Reshaping an antibody interface with a BFD-like iron-sulfur domain

An arginine flanked by two cysteines marked the site on the target, a BFD-like [2Fe-2S]-binding domain-containing protein from Bacillota. Nearby lay a loop bearing an isoleucine, a short strand, and a helix with both basic and acidic side chains. The binder was an antibody Fv, numbered here sequentially along each of its heavy and light chains.

Target sequence: MNDNNNLNQQVIDKMTKVCICRAISRAKIKEAIKNGAHTVEAVAEKTGATKGSCKGCRCRDKIEELIEDNQ

Starting design: VH: EVQLLESGGGVVQPGGSLRLSCAASGFTFSSYGMNWVRQAPGRGLEWVSAINRREDNIYYADSVKGRFTISRDNSKNTLYLQMNSLRAEDTAVYYCAKETETITPEFDYNFIDYWGQGTLVTVSS VL: DIVMTQSPLSLPVTPGEPASISCRSSQSLSEGGGLALLDWYLQKPGQSPQLLIYLVSFHSSGVPDRFSGSGSGTDFTLKISRVEAEDVGVYYCMQAFGFPDTFGQGTRLEIK

Predicted structure:
């Protein structure tokens, strides 16, 4: 039961752009967090998130939420 | 229903100060990002400032940076804009605006959705 | 700043006829062929702006099907298949791809 839901979520996470201006997916951000990134700045260093034309104004909060939810 | 009510506008001389307030109701205020957008008389829309729900991401248009300060009091469901060193070009109706989030398989996107009725600020000598 | 240029600036329309409003950006509003960060607002006479369309083509709640948005890259269009009297007002496009958010100059739609 949960295996199909986890696989669907994993596919969705690879598709869903959280940092849209840099095209950084939720999956890439979760991977950075899993590998020890515990701040927005650390996620940005590992993924390139927040470094596009929007200067992070669209995605910074979402990255903070992902850090909280995935520690 | 979402309601946003701006107040604190008025007439002030150049170099003066005003503090705008926006009373919010009909939603969990502390869960959403908030914006100020202004509209000079007979002119188009100009984004002014934004503050996230955590109050740790704050952004300003270059035209107001260093003179305006956005803040919020989540216990009072109120958004503020402190405007100092006002100039004639700051004359506008100032709108308080609420963000809404939409999540699809392709993106997680916030947009400016609900707007208040606006409060007029006039800067004239 | 990303400059948003609308045309026409004034659009007189006979009721029941279609209307088309163009919005052009000074740079692409998307990365890697993804959806562009372009929203449309309507400001009816004496009212504050209201969201019509987000992300090029998605309707805000309660927006009639006669409104449709399209476009990509730097060229975007809002269409009204049959204009009604309640559609009068000023239409603004807004980009959210680059900081800061910027609006077009507005297109005033009027009944002639």
């Amino acid at each position: 039961m949960n295996d199909n839901n986890n696989l669907n979520q994993q596919v969705i996470d690879k598709m869903t752009k959280v940092c849209i201006c840099r095209a950084i997916s939720r999956a890439k951000i979760k991977e950075a967090i899993k590998n020890g990134a515990h701040t927005v700045e650390a996620v940005a260093e590992k993924t390139g998130a927040t470094k596009g034309s929007c200067k992070g104004c669209r995605c910074r909060d979402k990255i903070e939420e992902l850090i909280e939810d995935n520690q | 229903e979402v309601q946003l009510l701006e107040s604190g506008g008025g007439v002030v001389q150049p170099g003066g100060s005003l503090r705008l307030s926006c009373a919010a109701s009909g939603f969990t205020f502390s869960s959403y990002g908030m914006n100020w957008v202004r509209q000079a008389p007979g002119r188009g829309l100009e984004w002014v400032s934004a503050i996230n729900r955590r109050e740790d991401n704050i952004y300003y248009a270059d035209s107001v940076k260093g003179r305006f300060t956005i803040s919020r009091d989540n216990s009072k469901n109120t958004l503020y804009l402190q405007m100092n060193s006002l100039r004639a070009e700051d004359t506008a109706v100032y709108y308080c605006a609420k963000e809404t989030e939409t999540i699809t398989p392709e993106f997680d996107y916030n947009f400016i959705d609900y707007w208040g009725q606006g409060t007029l600020v006039t800067v004239s000598s | 700043d990303i400059v948003m240029t609308q045309s026409p600036l004034s659009l007189p329309v006979t009721p029941g006829e279609p209307a088309s409003i163009s919005c052009r950006s000074s740079q692409s509003l998307s990365e890697g062929g993804g959806l562009a960060l372009l929203d449309w607002y309507l400001q009816k006479p004496g009212q504050s702006p209201q969201l019509l369309i987000y992300l090029v083509s998605f309707h805000s709640s309660g927006v009639p099907d006669r409104f449709s948005g399209s476009g990509s890259g730097t060229d975007f269009t809002l269409k009204i298949s049959r204009v009604e009297a309640e559609d009068v007002g000023v239409y603004y496009c807004m980009q959210a791809f680059g900081f800061p958010d910027t609006f077009g100059q507005g297109t005033r739609l009027e009944i002639k």

All structures were predicted, and every binding outcome was computed from them rather than measured. Each round made changes to the parent sequence, meaning the best design up to that point, and was compared against it.

Round 1 combined heavy p.Phe107Val in CDR-H3 with light p.Gly98Ala in CDR-L3. The variant's predicted binding fell short of the parent's. Heavy Val107 still rested against target Ile20, as the phenylalanine had, and light Leu55 joined it there. Light Ala98, like the glycine, only grazed target Ser53 and Cys54. Valine offers less nonpolar surface than phenylalanine, but the contacts showed no clear cause, and both changes were dropped.

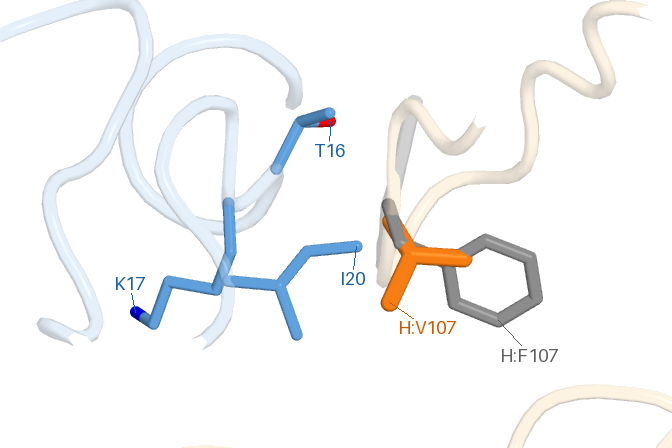
Heavy p.Phe107Val near target Thr16, Lys17 and Ile20, with the old side chain in gray, the new one in orange and target residues in blue. Throughout, dashed lines are the polar contacts of just the one model drawn; the text counts only contacts that most of the models share.

Round 2 assessed heavy p.Phe107Glu alone, and its modelled binding was far weaker than the parent's. The phenylalanine had lain against target Ile20, whereas the variant could not be placed reliably on the target. An isoleucine offers a carboxylate nothing in return for lost water, so the charge probably suited this spot poorly. The phenylalanine stayed.

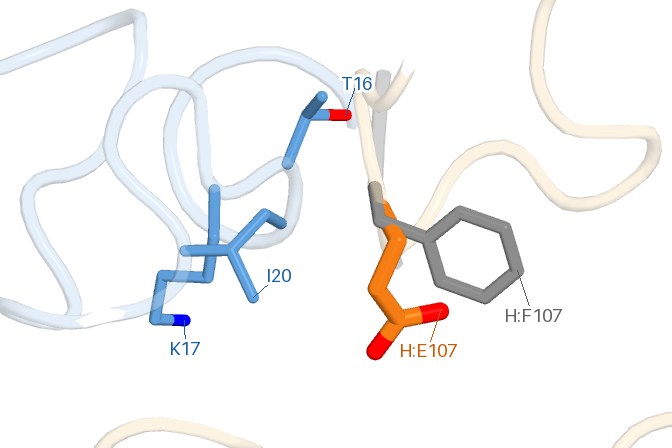
Heavy p.Phe107Glu with target Thr16, Lys17 and Ile20.

For round 3, heavy p.Asn110Trp with light p.Phe99Asp, the computation gave much weaker binding. In the parent, heavy Asn110 in CDR-H3 hydrogen-bonded to target Lys62 and, through its backbone, to target Arg58. Light Phe99 in CDR-L3 covered target Cys54, Lys55 and Cys57 and shared a backbone hydrogen bond with target Ser53. The variant had no trustworthy binding geometry. Either a bulky ring in a polar slot or a charge against the cysteines could have been responsible, and neither was kept.

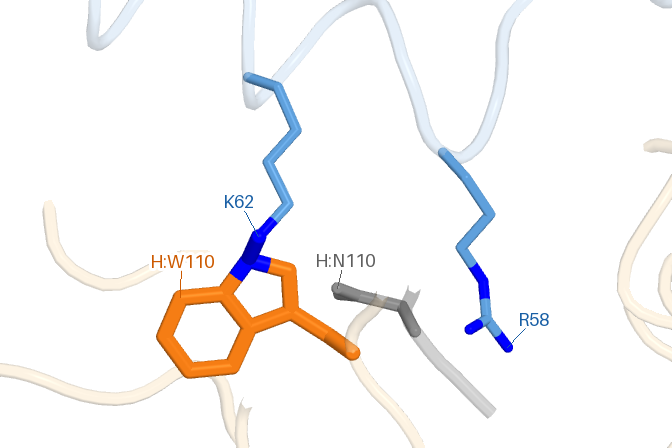
Heavy p.Asn110Trp with target Arg58 and Lys62.

When round 4 introduced heavy p.Asn57Asp and light p.Glu31Tyr, predicted binding went down sharply. Heavy Asn57 in CDR-H2 had touched target Arg60 and hydrogen-bonded to target Asp61, while light Glu31 in CDR-L1 had leaned on target Arg22. Again the modelled complex was too uncertain to read. Aspartate may have been repelled by target Asp61, and tyrosine removed a negative charge near an arginine. The parent was retained.

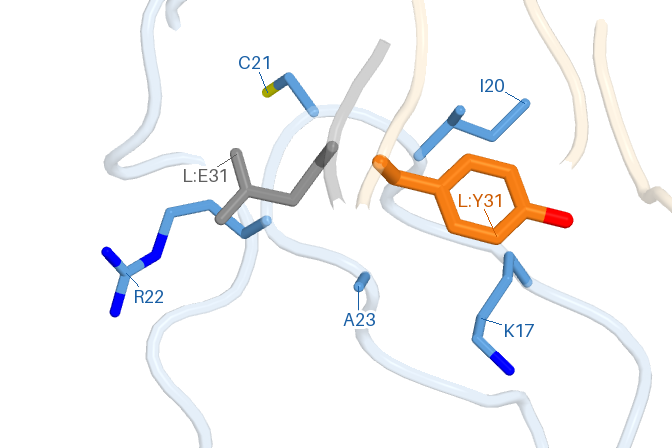
Light p.Glu31Tyr with target Lys17, Ile20, Cys21, Arg22 and Ala23.

In round 5, the heavy p.Tyr59Lys variant's predicted binding paralleled the parent's. The CDR-H2 tyrosine had sat against target Cys57, which the lysine merely brushed. Meanwhile heavy Tyr109 gained contact with target Arg58, and light Leu35 and Leu55 with target Ile20. Either the ring contributed little in this parent or those gains offset its loss. The change was not adopted.

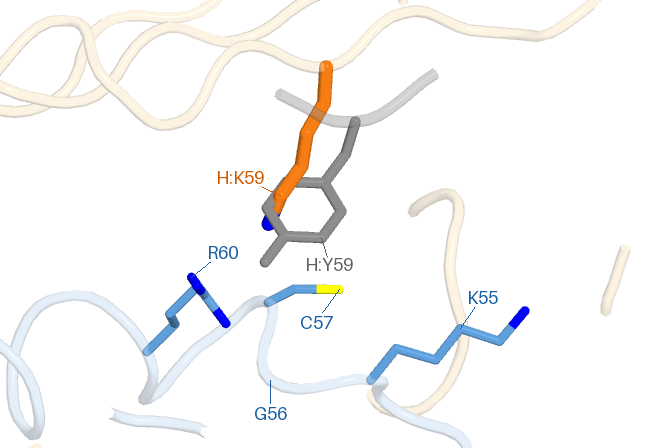
Heavy p.Tyr59Lys with target Lys55, Gly56, Cys57 and Arg60.

Round 6 examined heavy p.Asn57Arg together with heavy p.Phe107His, and computed binding was weaker than the parent's. Heavy Arg57 reached target Glu64 to form a salt bridge, but gave up the hydrogen bond to target Asp61 and brought its positive charge close to target Arg60. Heavy His107 kept the contact with target Ile20 using a more polar ring, and heavy Asp108 gained a salt bridge to target Arg26. Repulsion or poorer nonpolar contact may have outweighed the new ion pairs. Both changes were discarded.

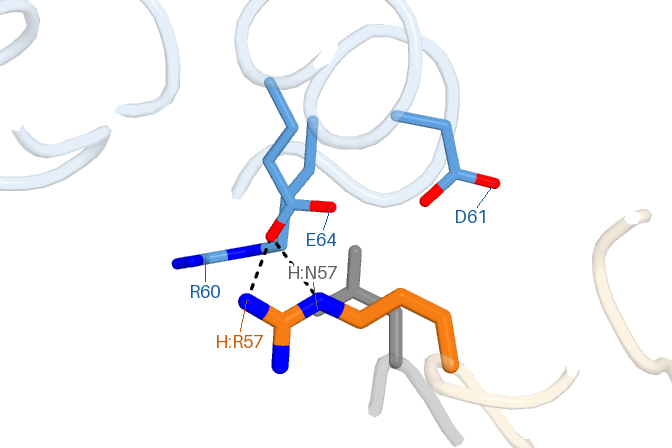
Heavy p.Asn57Arg with target Arg60, Asp61 and Glu64.

The computed result of round 7, heavy p.Asp108Asn, was weaker binding. This CDR-H3 residue kept its backbone pairing with target Lys17 and stayed against target Lys62, but its salt bridge to Lys62 gave way to a hydrogen bond from its own backbone. Because asparagine nearly matches aspartate in shape, this single change suggested that the negative charge itself mattered. The aspartate remained.

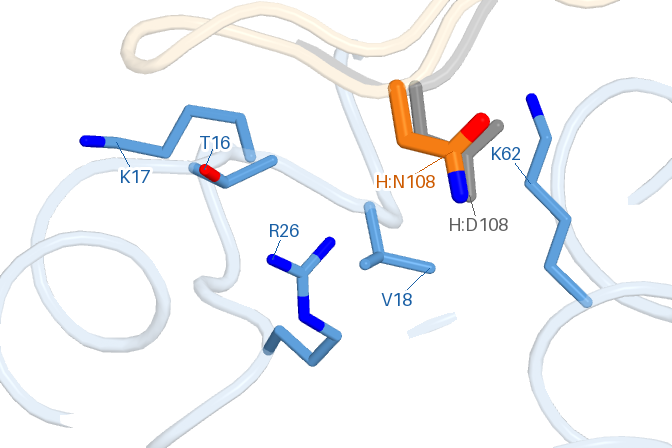
Heavy p.Asp108Asn with target Thr16, Lys17, Val18, Arg26 and Lys62.

With heavy p.Gly33Gln in round 8, predicted binding went up. The glycine in CDR-H1 had made no lasting contact, whereas glutamine reached across and hydrogen-bonded to the backbone of target Cys57. Light Phe97 also traded its packing against target Ser53 for a hydrogen bond from its backbone. The neutral amide appeared to fill unused space and satisfy a polar group on the cysteine loop. This variant became the parent sequence.

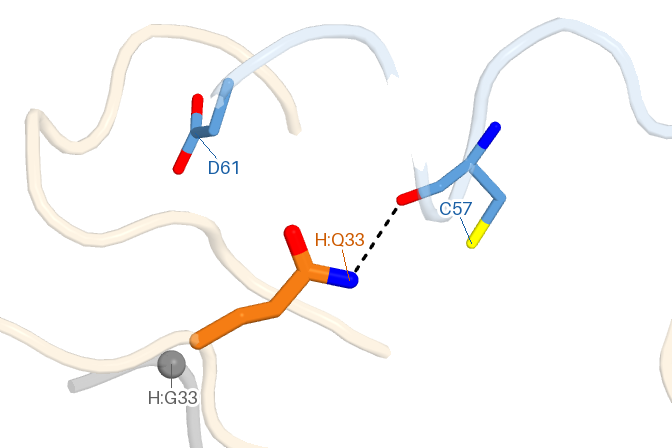
Heavy p.Gly33Gln with target Cys57 and Asp61.

Round 9 paired heavy p.Phe107Val with heavy p.Asp108Tyr, and the variant underperformed the parent by a wide margin in predicted binding. In this parent, heavy Phe107 only skimmed target Thr16, Lys17 and Ile20. Heavy Asp108 paired with the backbone of target Lys17, touched target Val18 and held the salt bridge to target Lys62. No dependable complex emerged for the variant. Loss of the charge fitted round 7, although the valine could have contributed, and the pair was dropped.

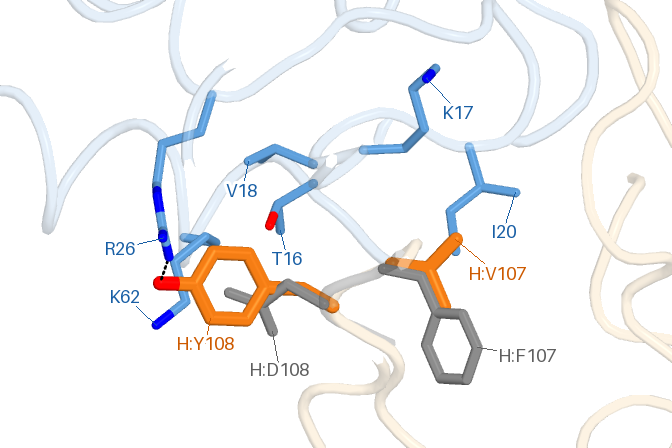
Heavy p.Asp108Tyr and heavy p.Phe107Val with target Thr16, Lys17, Val18, Ile20, Arg26 and Lys62.

Round 10 assessed light p.Gly98Ala with light p.Phe99Val, and modelled binding was stronger than the parent's. Light Ala98 now settled against target Ser53, which the glycine had only grazed. Light Val99 kept the backbone bond to Ser53 and touched target Cys54 and Cys57, where the ring had touched Cys54 and Lys55. Heavy Tyr59 gained a hydrogen bond to the target Lys55 backbone, and at target Arg58 heavy Glu99 gained a salt bridge and heavy Asn110 a close contact. Light Ala96 lost its contact with that arginine, and light Phe97 its newer bond to Ser53.

Compact nonpolar side chains may have let the cysteine loop seat better. The alanine had also appeared in the weaker variant of round 1, so it could not be credited alone. Both changes were carried forward.

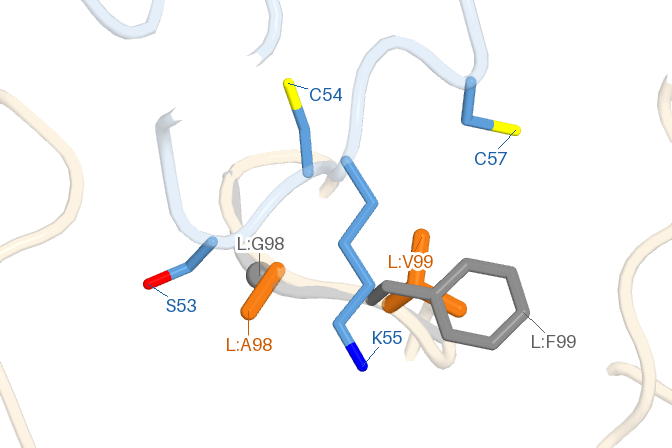
Light p.Phe99Val and light p.Gly98Ala with target Ser53, Cys54, Lys55 and Cys57.

For round 11, heavy p.Glu101Asp plus light p.Ala98Ile, the prediction was weaker binding. Heavy Asp101 in CDR-H3 preserved the salt bridge to target Lys62, and light Ile98 still met target Ser53. Elsewhere, heavy Gln33 and Tyr59 lost their hydrogen bonds to the cysteine loop's backbone, and heavy Asn110 its packing against target Arg58. New hydrogen bonds from light Glu31 to target Ser53 and light Ala96 to target Arg58 apparently did not compensate. The bulkier isoleucine or the shorter acid may have shifted the fit, and the parent stood.

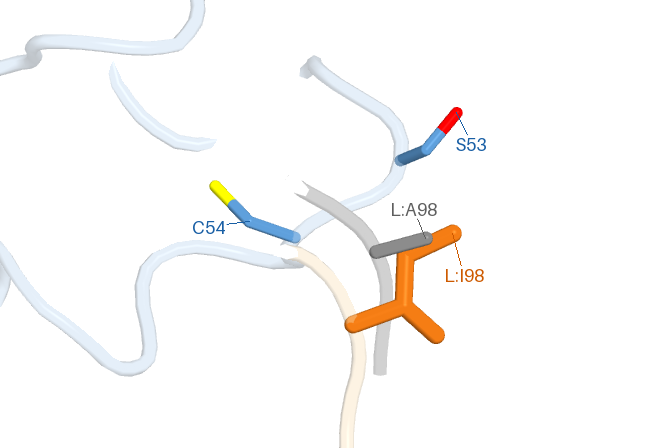
Light p.Ala98Ile with target Ser53 and Cys54.

When round 12 brought in heavy p.Tyr109Gln and light p.Leu55Met, computed binding rose. Heavy Gln109 in CDR-H3 lay against target Ile20 as the tyrosine had, and light Met55 in CDR-L2 was as marginal there as the leucine. The gains were remote: heavy Asn35 hydrogen-bonded to target Arg58, light Glu31 met target Ala23, and light Phe97 recovered its bond to target Ser53. More flexible side chains may have allowed a small adjustment, but their own contacts did not explain the result. Both entered the parent sequence.

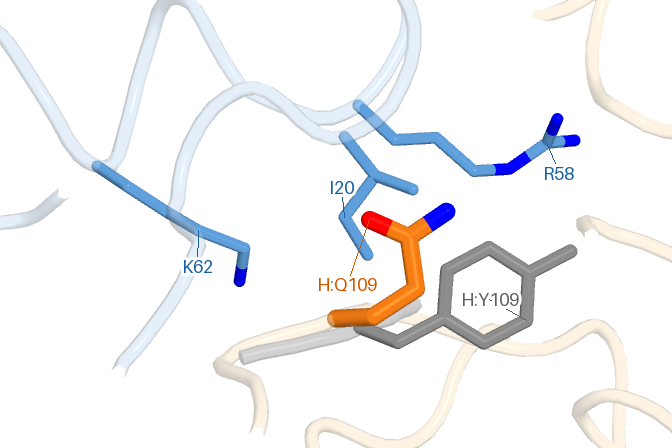
Heavy p.Tyr109Gln with target Ile20, Arg58 and Lys62.

In round 13, the variant carrying heavy p.Asn110Ile and light p.Phe97Trp fell far below the parent in predicted binding. Heavy Ile110 stayed against target Arg58 but could not hydrogen-bond to target Lys62. Light Trp97 in CDR-L3 kept the phenylalanine's contacts, adding one with target Ile20 and a further hydrogen bond to target Ser53. Heavy Arg53 gained contacts with target Asp61 and heavy Asp56 a salt bridge to target Arg60, while light Glu31 left target Arg22 and Ala23. As in round 3, losing the asparagine was a plausible cause, though crowding by tryptophan was also possible. Neither change was kept.

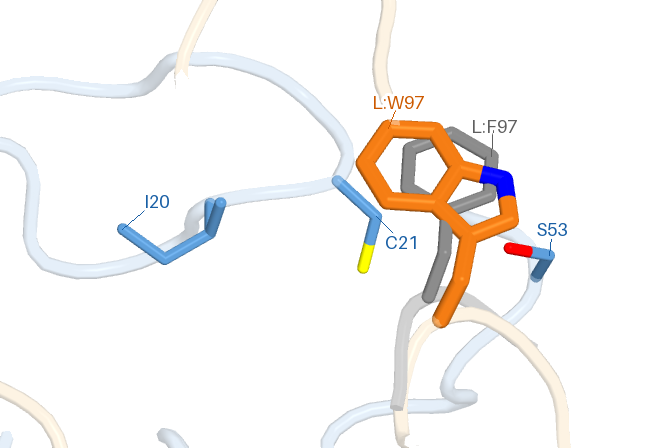
Light p.Phe97Trp with target Ile20, Cys21 and Ser53.

Round 14 examined heavy p.Asp108Tyr with light p.Glu31Lys, and expected binding was far weaker than the parent's. Heavy Tyr108 kept the backbone pairing with target Lys17, touched target Val18 and Lys62, and hydrogen-bonded to target Glu65. However, the aspartate's salt bridges to target Arg26 and Lys62 were gone. Light Lys31 still touched target Arg22 and Ala23, now with a positive charge. Both changes probably worsened the electrostatic match to this basic surface, and both were dropped.

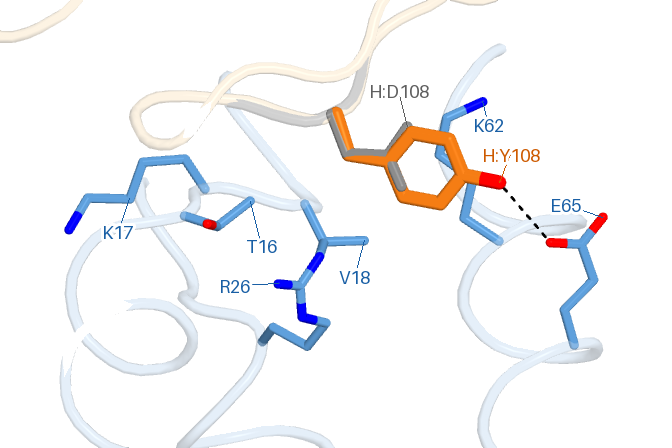
Heavy p.Asp108Tyr with target Thr16, Lys17, Val18, Arg26, Lys62 and Glu65.

The computation for round 15, heavy p.Phe107Val with light p.Leu37Ala, gave much weaker binding. Heavy Val107 lost the ring's faint contact with target Ile20, and light Ala37 in CDR-L1 scarcely reached that isoleucine, against which the leucine had rested. Heavy Arg53 gained contact with target Asp61 and salt bridges to target Glu64 and Glu68. Heavy Asn35 lost its bond to target Arg58, and heavy Asn52 and Asp56 drew back from target Asp61. Trimming both side chains probably left Ile20 poorly covered, and the parent was retained.

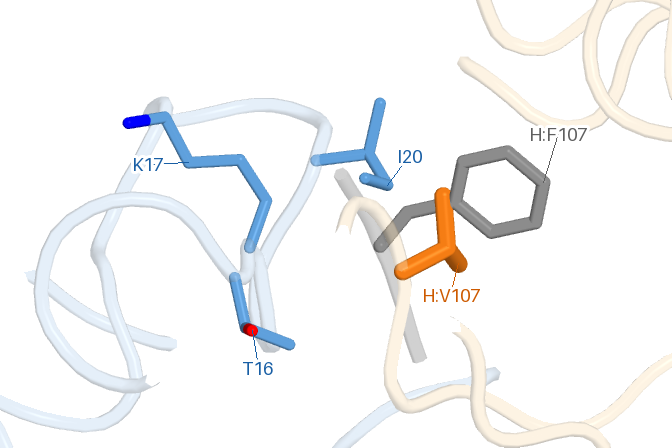
Heavy p.Phe107Val with target Thr16, Lys17 and Ile20.

The best design overall came from round 12 and carried heavy p.Gly33Gln and p.Tyr109Gln with light p.Leu55Met, p.Gly98Ala and p.Phe99Val. Its interface was modelled with confidence, and its predicted binding was far better than that of the starting design.

Final design: VH: EVQLLESGGGVVQPGGSLRLSCAASGFTFSSYQMNWVRQAPGRGLEWVSAINRREDNIYYADSVKGRFTISRDNSKNTLYLQMNSLRAEDTAVYYCAKETETITPEFDQNFIDYWGQGTLVTVSS VL: DIVMTQSPLSLPVTPGEPASISCRSSQSLSEGGGLALLDWYLQKPGQSPQLLIYMVSFHSSGVPDRFSGSGSGTDFTLKISRVEAEDVGVYYCMQAFAVPDTFGQGTRLEIK

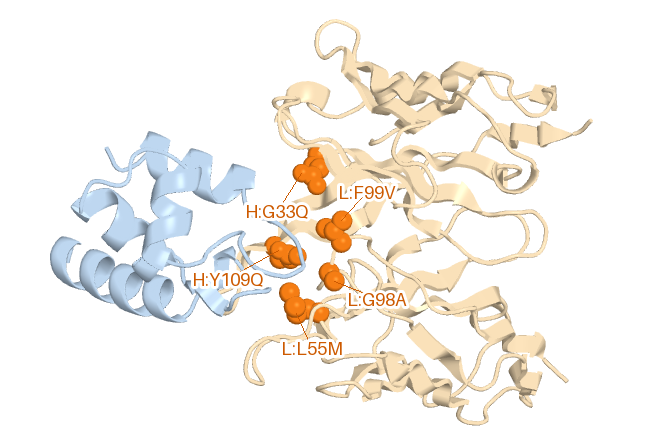
The whole final complex, with the target in pale blue, the binder in pale orange and side chains that differ from the start as orange spheres.

Taken together, the predictions favored acidic and polar partners for the target's basic residues. Target Arg58 was held by heavy Glu99 and light Asp101, supported by heavy Asn35 and Asn110. Target Lys62 was held by heavy Glu101, Asp108 and Asn110, with the evidence clearest for a negative charge at heavy 108. Along the target's cysteine loop, the predictions favored hydrogen bonds to the backbone, notably from heavy Gln33, and the compact nonpolar pair of light Ala98 and Val99. Target Ile20 appeared to need substantial nonpolar cover from light Leu37 and heavy Phe107, although a neighboring glutamine at heavy 109 was accommodated. Backbone pairing of CDR-H3 with target Thr16 and Lys17, and salt bridges from heavy Arg53 and Arg54 to the target's helical glutamates, were present in both the starting and final designs.

The predictions argued against neutralizing heavy Asp108 or placing an acid at heavy 107. Less certainly, because these changes came in pairs, they disfavored shrinking the side chains around target Ile20, replacing heavy Asn110 with a hydrophobic residue, charging heavy 57, removing the acid at light 31, and adding bulk or charge to CDR-L3 against the cysteine loop.